# Reading a nanobody's interface with pyrimidine dimer DNA glycosylase

The starting design is a nanobody of 121 residues that lies against its target, pyrimidine dimer DNA glycosylase, using all three CDR loops and part of its framework.

Target sequence: MTRINVIPVEELSDQHLIAEYRELPRALKWKGLDISNAPDKYCLGVGHIKWGRKHWVFCFNRYKELVKEMEYRGFNPLFKEPPLDGINTDSYGYYIATPEDYKLNIKRIKERYLMKPDWYRWTKRVKPDYLKGI

Starting nanobody: QVQLQESGGGLVQPGGSLRLSCAASGRLSGSYVASWFRQAPGKEREFVAVAIWSAGSTFYADSVQGRFTVSRDDAKNTVYLQMNSLKPEDTAVYYCAINERITKYEQELYWGQGTQVTVSA

Modelled complex:
């Protein structure tokens, strides 16, 4: 249910921002975990966390962006630094989201938004255009 | 479009040092991600180092950890790779890559042309 997003952190609802902050450590704690067959392309559902582990540099940077945005909105995230445990640094860990990745991410966000539209909040931010009028 | 130019490669004896430069032709944001890769003859391009300036963090392949250091000079739009204690297995063409966000949904990836590093007795 919770996901690593690729859209800008400023566009996330408060709820999705906090949820992603809580989810990302799963991608950065590898010790004792199998990362074989991790997907090369951003995916949701099966393989999503393995995708994140393969792209640990992206996830590390993303976590820092989430913390910065949470602080901007007046939240107090307990941990400011992402965990790094057992990361295989010989792998390329960087990822560049494609336009198709953004579409996939936005589609899932729309699906969740439509289940409880009045529940989502954007403290100090505006609701992104793709969620307006729906 | 930003162009990247690597320099500083050459022939060096084992145990020696080289400093590679990657100069950008245009303005870069302060939050770009800089990476170094290398490719030996007959091998796939492999990761060497990455610097995430916005996070103040650098990471290195295990094979170069403790010997190589990434840094930058923002005034010169230049990224550096300091290579110490060089070994014959470090022989490769070295490439810099810079990724920066252009718009909300658009990132640009720039590659240099490469600079040859040869480590031989």
């Amino acid at each position: 249910m919770t996901r690593i997003n690729v859209i800008p952190v400023e566009e996330l609802s408060d709820q999705h921002l906090i949820a992603e902050y809580r989810e990302l450590p799963r991608a950065l704690k590898w010790k004792g975990l199998d990362i074989s067959n991790a997907p090369d392309k951003y995916c949701l559902g099966v393989g999503h966390i393995k995708w994140g582990r393969k792209h640990w540099v992206f996830c590390f940077n993303r976590y820092k962006e989430l913390v910065k945005e949470m602080e901007y909105r007046g939240f107090n995230p307990l941990f400011k630094e992402p965990p790094l445990d057992g990361i295989n640094t010989d792998s390329y860990g960087y990822y560049i989201a494609t336009p198709e990745d953004y579409k996939l991410n936005i589609k899932r966000i729309k699906e969740r938004y439509l289940m409880k539209p009045d529940w989502y909040r954007w403290t100090k931010r505006v609701k992104p255009d793709y969620l307006k009028g729906i | 479009q930003v162009q990247l130019q690597e320099s500083g490669g050459g022939l060096v004896q084992p145990g020696g040092s080289l400093r590679l430069s990657c100069a950008a032709s245009g303005r870069l944001s302060g939050s770009y991600v800089a990476s170094w890769f290398r490719q030996a003859p007959g091998k796939e391009r492999e990761f060497v180092a990455v610097a995430i300036w916005s996070a103040g963090s650098t990471f290195y392949a295990d094979s170069v950890q403790g010997r190589f250091t990434v840094s930058r000079d923002d005034a010169k739009n230049t990224v550096y790779l300091q290579m110490n204690s060089l070994k014959p297995e470090d022989t490769a063409v070295y490439y810099c890559a810079i990724n920066e966000r252009i718009t909300k949904y658009e990132q640009e990836l720039y590659w240099g042309q490469g600079t040859q590093v040869t480590v031989s007795a």

Numbering is sequential along each chain, with no antibody scheme applied. The binder's CDR2 covers target residues W56, F60, N61, K64 and L84, while its framework meets T89 and Y92. CDR1 touches the target's Y94, as does CDR3, which continues over I96 to P8, E11 and Y102.

All structures and effects here are computed by comparing predicted complexes, and none is measured. Each step modifies the current lead, the best design up to that point. Substitutions are always in the binder.

## CDR1, CDR2 and their surroundings

The first step is V33→I/N99→A/K104→R. V33 and N99 rest on the target's Y94, and K104 only grazes P8, E11 and Y102. Does the variant gain or lose predicted affinity?

It gains, and becomes the current lead. I33 reaches V57 and N61 as well as Y94, A99 recedes, and R104 lies against P8 and forms a salt bridge with E11. The binder's S35 also gains a backbone hydrogen bond with Y94. Fuller packing and the charge pair may both help, but this step cannot separate them.

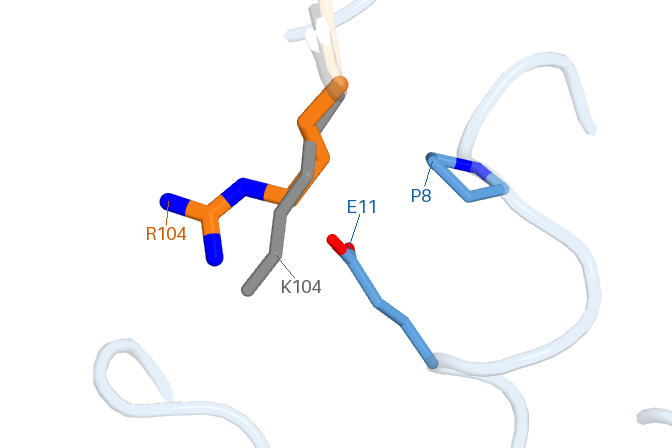
K104→R beside target P8 and E11, with the old side chain gray, the new one orange and target residues blue. Dashes in these pictures mark polar contacts in a single prediction; some don't hold up in repeat predictions, and the text doesn't count them.

In A34→V/F59→H, A34 hardly meets the target's Y94, while F59 now sits among W56, F60, L84 and I87. Is this variant predicted to bind worse than the current lead?

Yes, worse. V34 remains marginal, and H59 keeps F60 and L84 but loses W56 and I87. A smaller, more polar ring probably suits this hydrophobic patch less well. The binder's E44 also approaches the target's like-charged D90.

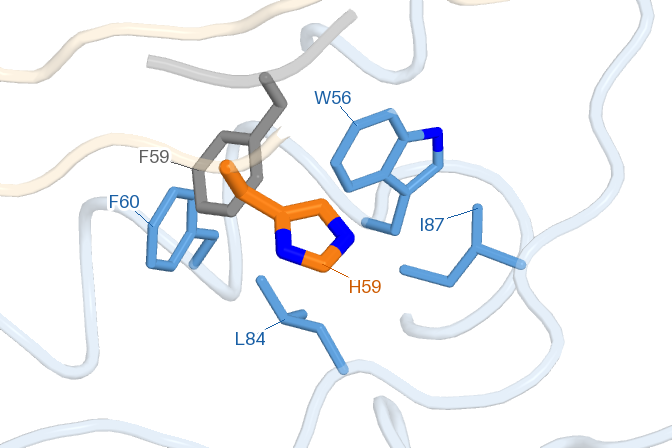
F59→H with target W56, F60, L84 and I87.

F59→D/E106→Q replaces the same phenylalanine, along with a glutamate that brushes the target's Y102. What is the modelled consequence for binding?

Binding is greatly reduced in the model. D59 retains only L84, while Q106 stays peripheral. The likelier cause is the aspartate, which leaves the patch uncovered and brings a charge to a greasy surface.

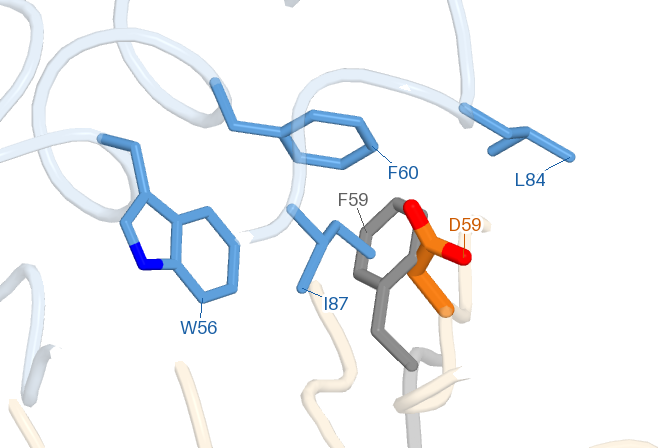
F59→D with target W56, F60, L84 and I87.

Next comes S35→W/V50→F/S57→I. The binder's S35 hydrogen-bonds to the target's Y94, and V50 and S57 touch its W56 and F60, respectively. What binding outcome is expected?

Probably much diminished binding. The model cannot place the variant reliably, so there are no new contacts to read. Enlarging three interface residues together may overcrowd the surface.

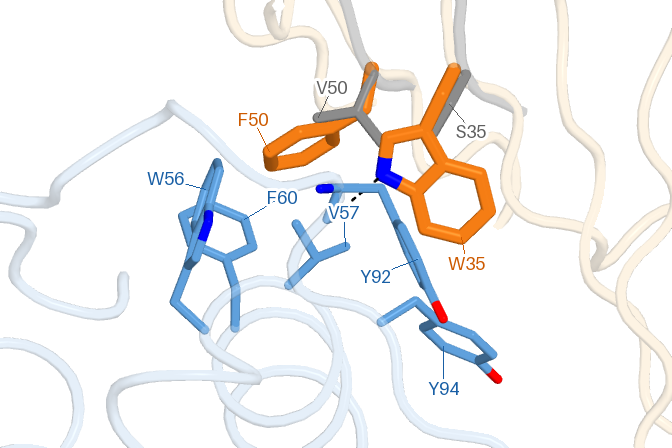
V50→F and S35→W with target W56, V57, F60, Y92 and Y94.

## CDR3 and the rest of the binding face

Q107→V changes a glutamine that lies against the target's I96 and hydrogen-bonds to Y102. Does predicted affinity rise or fall?

It falls sharply. V107 still touches I96, but its side chain cannot form a hydrogen bond. The binder's S35 also loses its hold on Y94, suggesting that the glutamine helps seat a wider area.

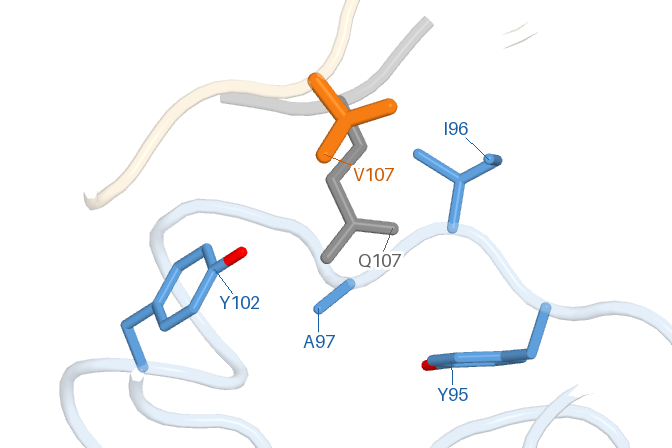
Q107→V with target Y95, I96, A97 and Y102.

F59→L/R101→I alters the ring on the hydrophobic patch and an arginine that forms a salt bridge with the target's E65. Is predicted binding worse than the current lead's?

Yes, far worse, and no dependable binding pose emerges. Leucine is hydrophobic but lacks the broad aromatic face, and isoleucine cannot pair with E65. Either loss could be responsible.

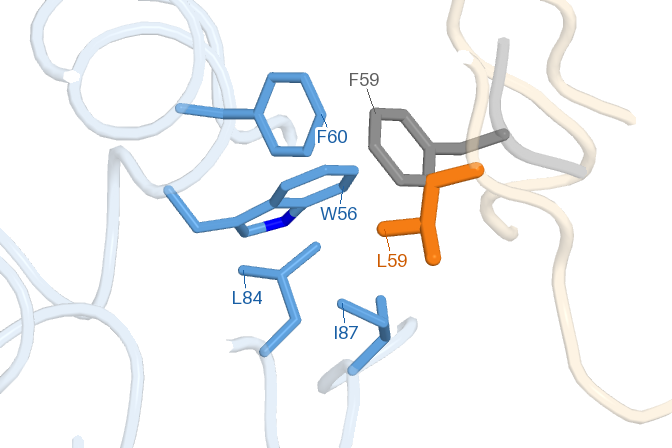
F59→L with target W56, F60, L84 and I87.

In A97→W/R101→Y/Y105→E, the binder's A97 skims Y94 and R101 pairs with E65. Y105 contacts the target's P8, E11 and Y102, hydrogen-bonding to E11. How does modelled binding respond?

Modelled binding is reduced, and the nanobody adopts a different pose. W97 meets Y92, and Y101 touches N61 and hydrogen-bonds to E65, but E105 finds no lasting partner. Glutamate is plausibly unwelcome near the acidic E11, though the changed pose makes attribution difficult.

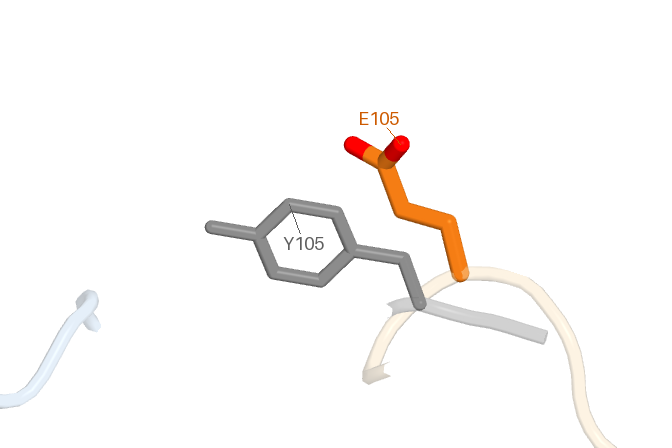
Y105→E, with the old binder laid onto the new pose and no target residue close enough to draw.

F59→H/R101→K/Y105→R changes the residues facing the hydrophobic patch, the target's E65 and its E11. What should we expect of binding?

Probably far weaker binding, with no trustworthy pose to inspect. K101 preserves a positive charge and R105 could in principle pair with E11, but that may not make up for replacing both F59 and Y105.

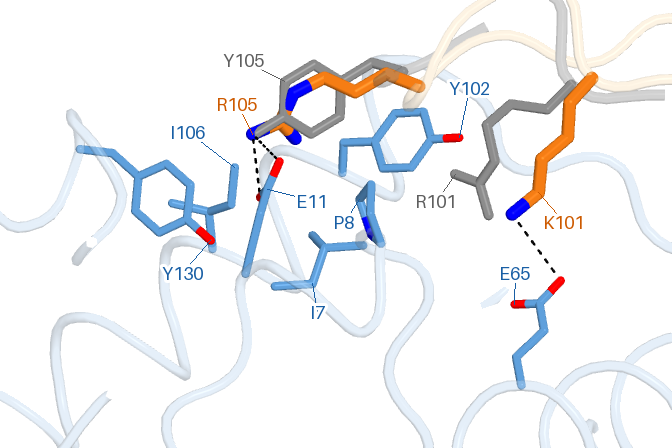
Y105→R and R101→K with target I7, P8, E11, E65, Y102, I106 and Y130.

## Position 33 in CDR1

I33→R replaces the side chain lodged against the target's V57, N61 and Y94. Is affinity predicted to be gained or lost?

A great deal is lost, and the model cannot settle on a complex. A long, charged side chain probably fits poorly in this largely nonpolar spot.

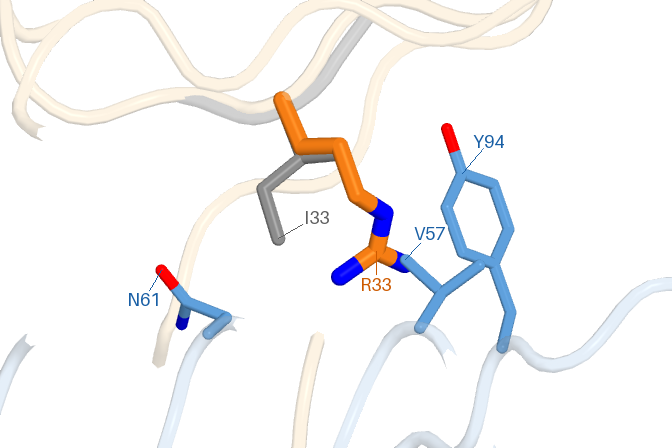
I33→R with target V57, N61 and Y94, the variant laid onto the earlier design's pose.

I33→V restores the starting residue at that same site. Is the variant expected to bind worse than the current lead?

Yes, worse. V33 keeps Y94 but no longer reaches V57 or N61, and a new backbone hydrogen bond between the binder's A97 and Y94 does not compensate. This lone substitution suggests that isoleucine's extra carbon fills useful space.

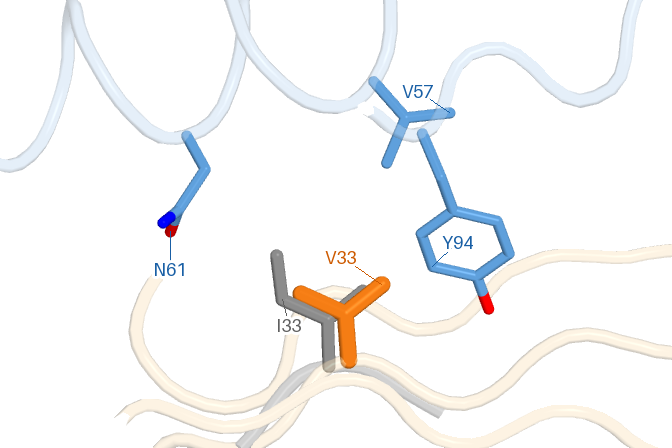
I33→V with target V57, N61 and Y94.

## Along CDR2 and CDR3

In G56→D/E108→K, the binder's G56 makes no persistent contact, and E108 only brushes the target's I96. What does the model predict for binding?

It predicts enhanced binding, and the variant becomes the current lead. Neither new side chain engages the target more than before. Nearby, however, the binder's I52 gains contact with the target's V57, and S54 hydrogen-bonds to N61. The benefit may be indirect, through loop shape, and cannot be assigned to either substitution.

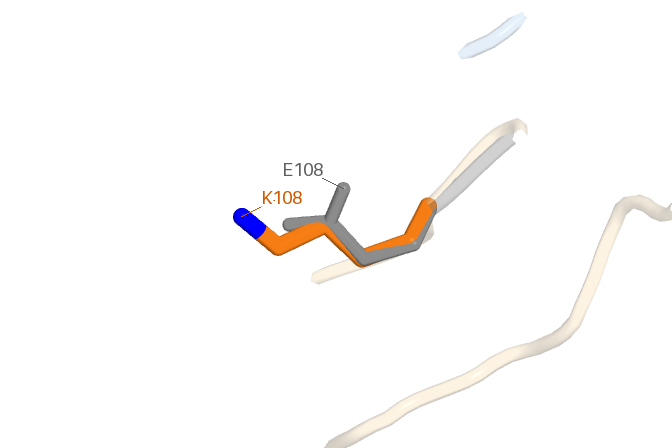
E108→K, with no target residue close enough to draw.

L109→I rearranges a side chain that rests on the target's I96. What is the expected effect on binding?

Probably diminished binding. I109 keeps I96 and adds Y92, so the contacts do not explain the decline. Leucine's shape may simply suit the loop better.

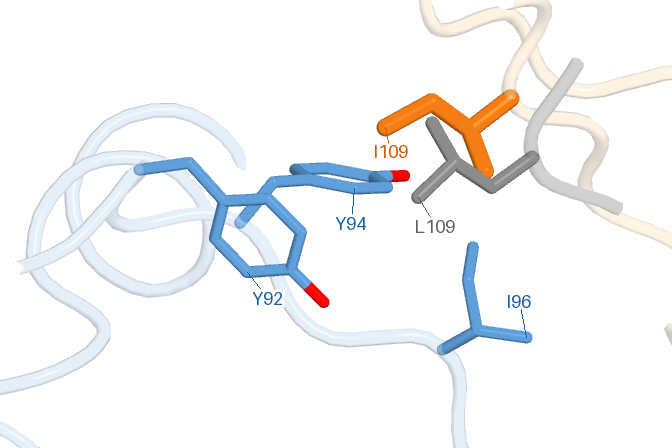
L109→I with target Y92, Y94 and I96.

F59→V/A97→L changes the ring spanning the target's W56, F60, L84 and I87, plus an alanine that now has no consistent partner. Does the variant gain or lose affinity in the model?

It loses predicted affinity. L97 reaches Y94, but V59 misses I87. The binder's I33 and I52 also part from the target's V57, and S54 loses its bond to N61. Valine may be too small for the patch, or the added leucine may shift the fit.

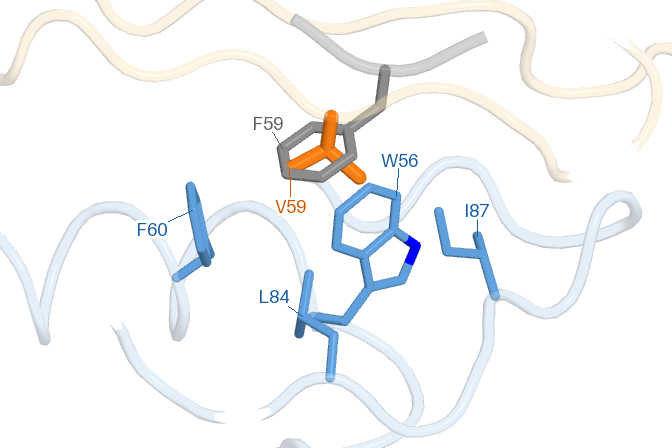
F59→V with target W56, F60, L84 and I87.

Q107→Y revisits the glutamine that touches the target's I96 and hydrogen-bonds to Y102. Is it predicted to bind worse than the current lead?

Yes, much worse. Y107 keeps I96 but makes no bond to Y102, despite its hydroxyl. Valine lost the same bond, so glutamine's flexible reach and amide group probably matter here.

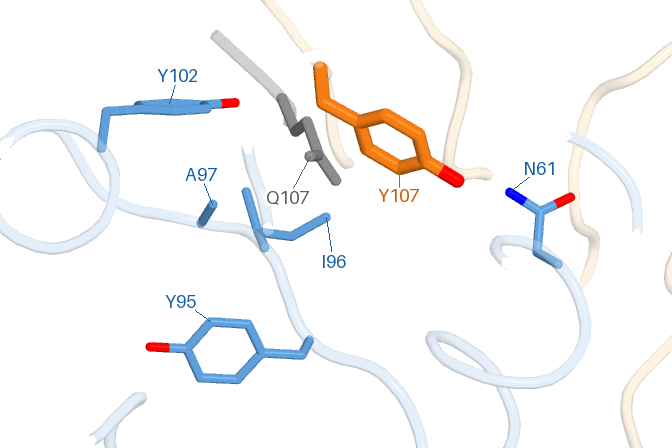
Q107→Y with target N61, Y95, I96, A97 and Y102.

R104→K/Y105→F changes neighbors that both contact the target's P8 and E11. R104 supplies a salt bridge, while Y105 supplies a hydrogen bond and also touches Y102. What follows for predicted binding?

It is greatly reduced. K104 preserves the arginine's contacts, salt bridge included, whereas F105 keeps only Y102. That points toward the missing tyrosine hydroxyl, although neither substitution is tested alone.

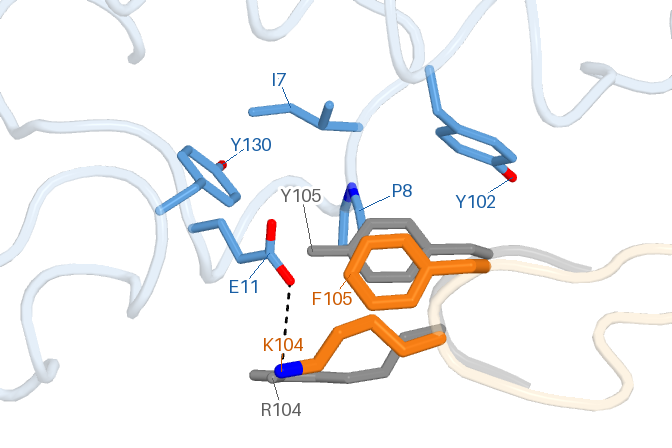
Y105→F and R104→K with target I7, P8, E11, Y102 and Y130.

I33→V/Y105→L/L109→R involves three sites: I33 against the target's V57, N61 and Y94, Y105 against P8, E11 and Y102, and L109 against I96. What outcome is expected?

Probably weaker binding. V33 retains only Y94, L105 retains only Y102, and R109 trades I96 for Y92. I33→V was unfavorable alone in an earlier lead, and the lost bond to E11 may contribute too.

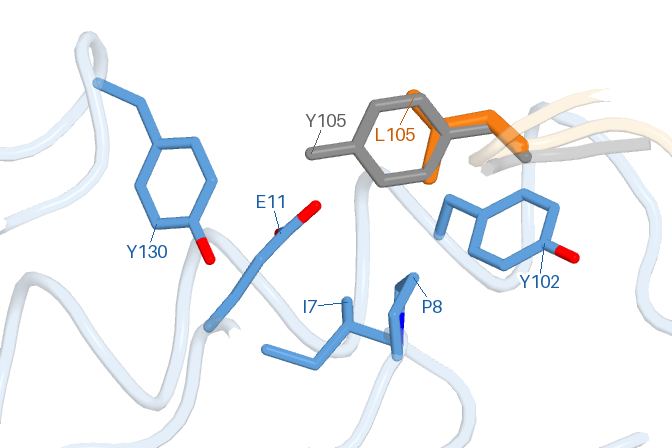
Y105→L with target I7, P8, E11, Y102 and Y130.

In S57→G/L109→W, the binder's S57 rests on the target's F60, and L109 on its I96. Does modelled affinity go up or down?

It goes down steeply. G57 all but leaves F60, while W109 spreads over Y92, Y94 and I96. The binder's Y60 gains a backbone hydrogen bond with T89, but its D62 approaches the like-charged D90. The bulky ring may shift the fit, or glycine may loosen CDR2.

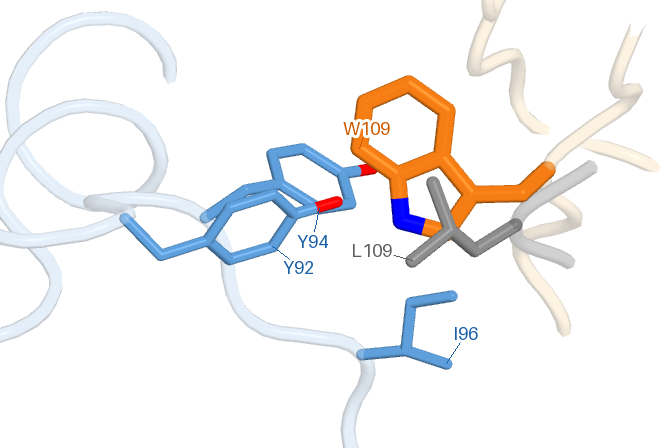
L109→W with target Y92, Y94 and I96.

T103→A shortens a CDR3 residue with no regular target contact. Is the variant predicted to bind worse than the current lead?

No, it is predicted to bind better and becomes the lead. A103 makes no steady contact either, and the binder's F47 and V50 lose touch with the target's W56. The contacts leave this gain unexplained, though an effect on CDR3's conformation is possible.

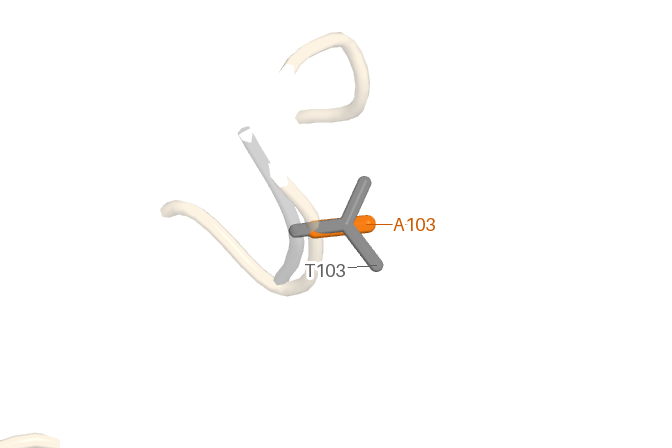
T103→A, with no target residue close enough to draw.

## The whole interface

The best design carries V33→I/G56→D/N99→A/T103→A/K104→R/E108→K. It is predicted to bind far better than the start, with a confidently modelled interface.

Final nanobody: QVQLQESGGGLVQPGGSLRLSCAASGRLSGSYIASWFRQAPGKEREFVAVAIWSADSTFYADSVQGRFTVSRDDAKNTVYLQMNSLKPEDTAVYYCAIAERIARYEQKLYWGQGTQVTVSA

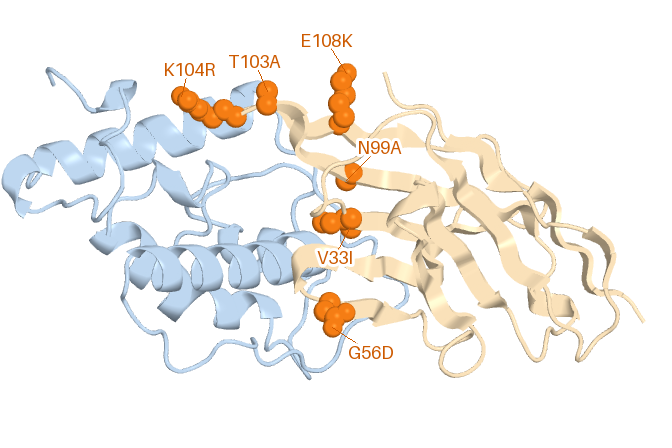
The final complex, with the target pale blue, the binder pale orange and side chains that differ from the start as orange spheres.

The predictions favor hydrophobic side chains of well-matched size. At binder position 33, isoleucine spans the target's V57, N61 and Y94 better than valine. F59 covers W56, F60, L84 and I87, and every variant replacing it fares worse, though each carries other substitutions. Leucine at 109 suits the surface around Y94 and I96, and the binder's I52, A55 and S57 complete the packing around the target's F60.

They also favor specific polar groups: a positive residue at 104, here arginine, and a tyrosine at 105, both engaging the target's E11 beside P8. Glutamine is preferred at 107, although its hydrogen bond to Y102 is absent from the final model. The role of R101 is less clear, since it ends up against P8 and near the like-charged R62, without its earlier bridge to E65. The binder's D56, A103 and K108 are worth retaining, even though they make little or no contact.

The predictions argue against charge at positions 33 and 59, against enlarging 35, 50 and 57 together, and against giving up the hydroxyl at 105. They also discourage replacing L109 to reach the target's Y92, since every variant that does so is predicted to bind less well.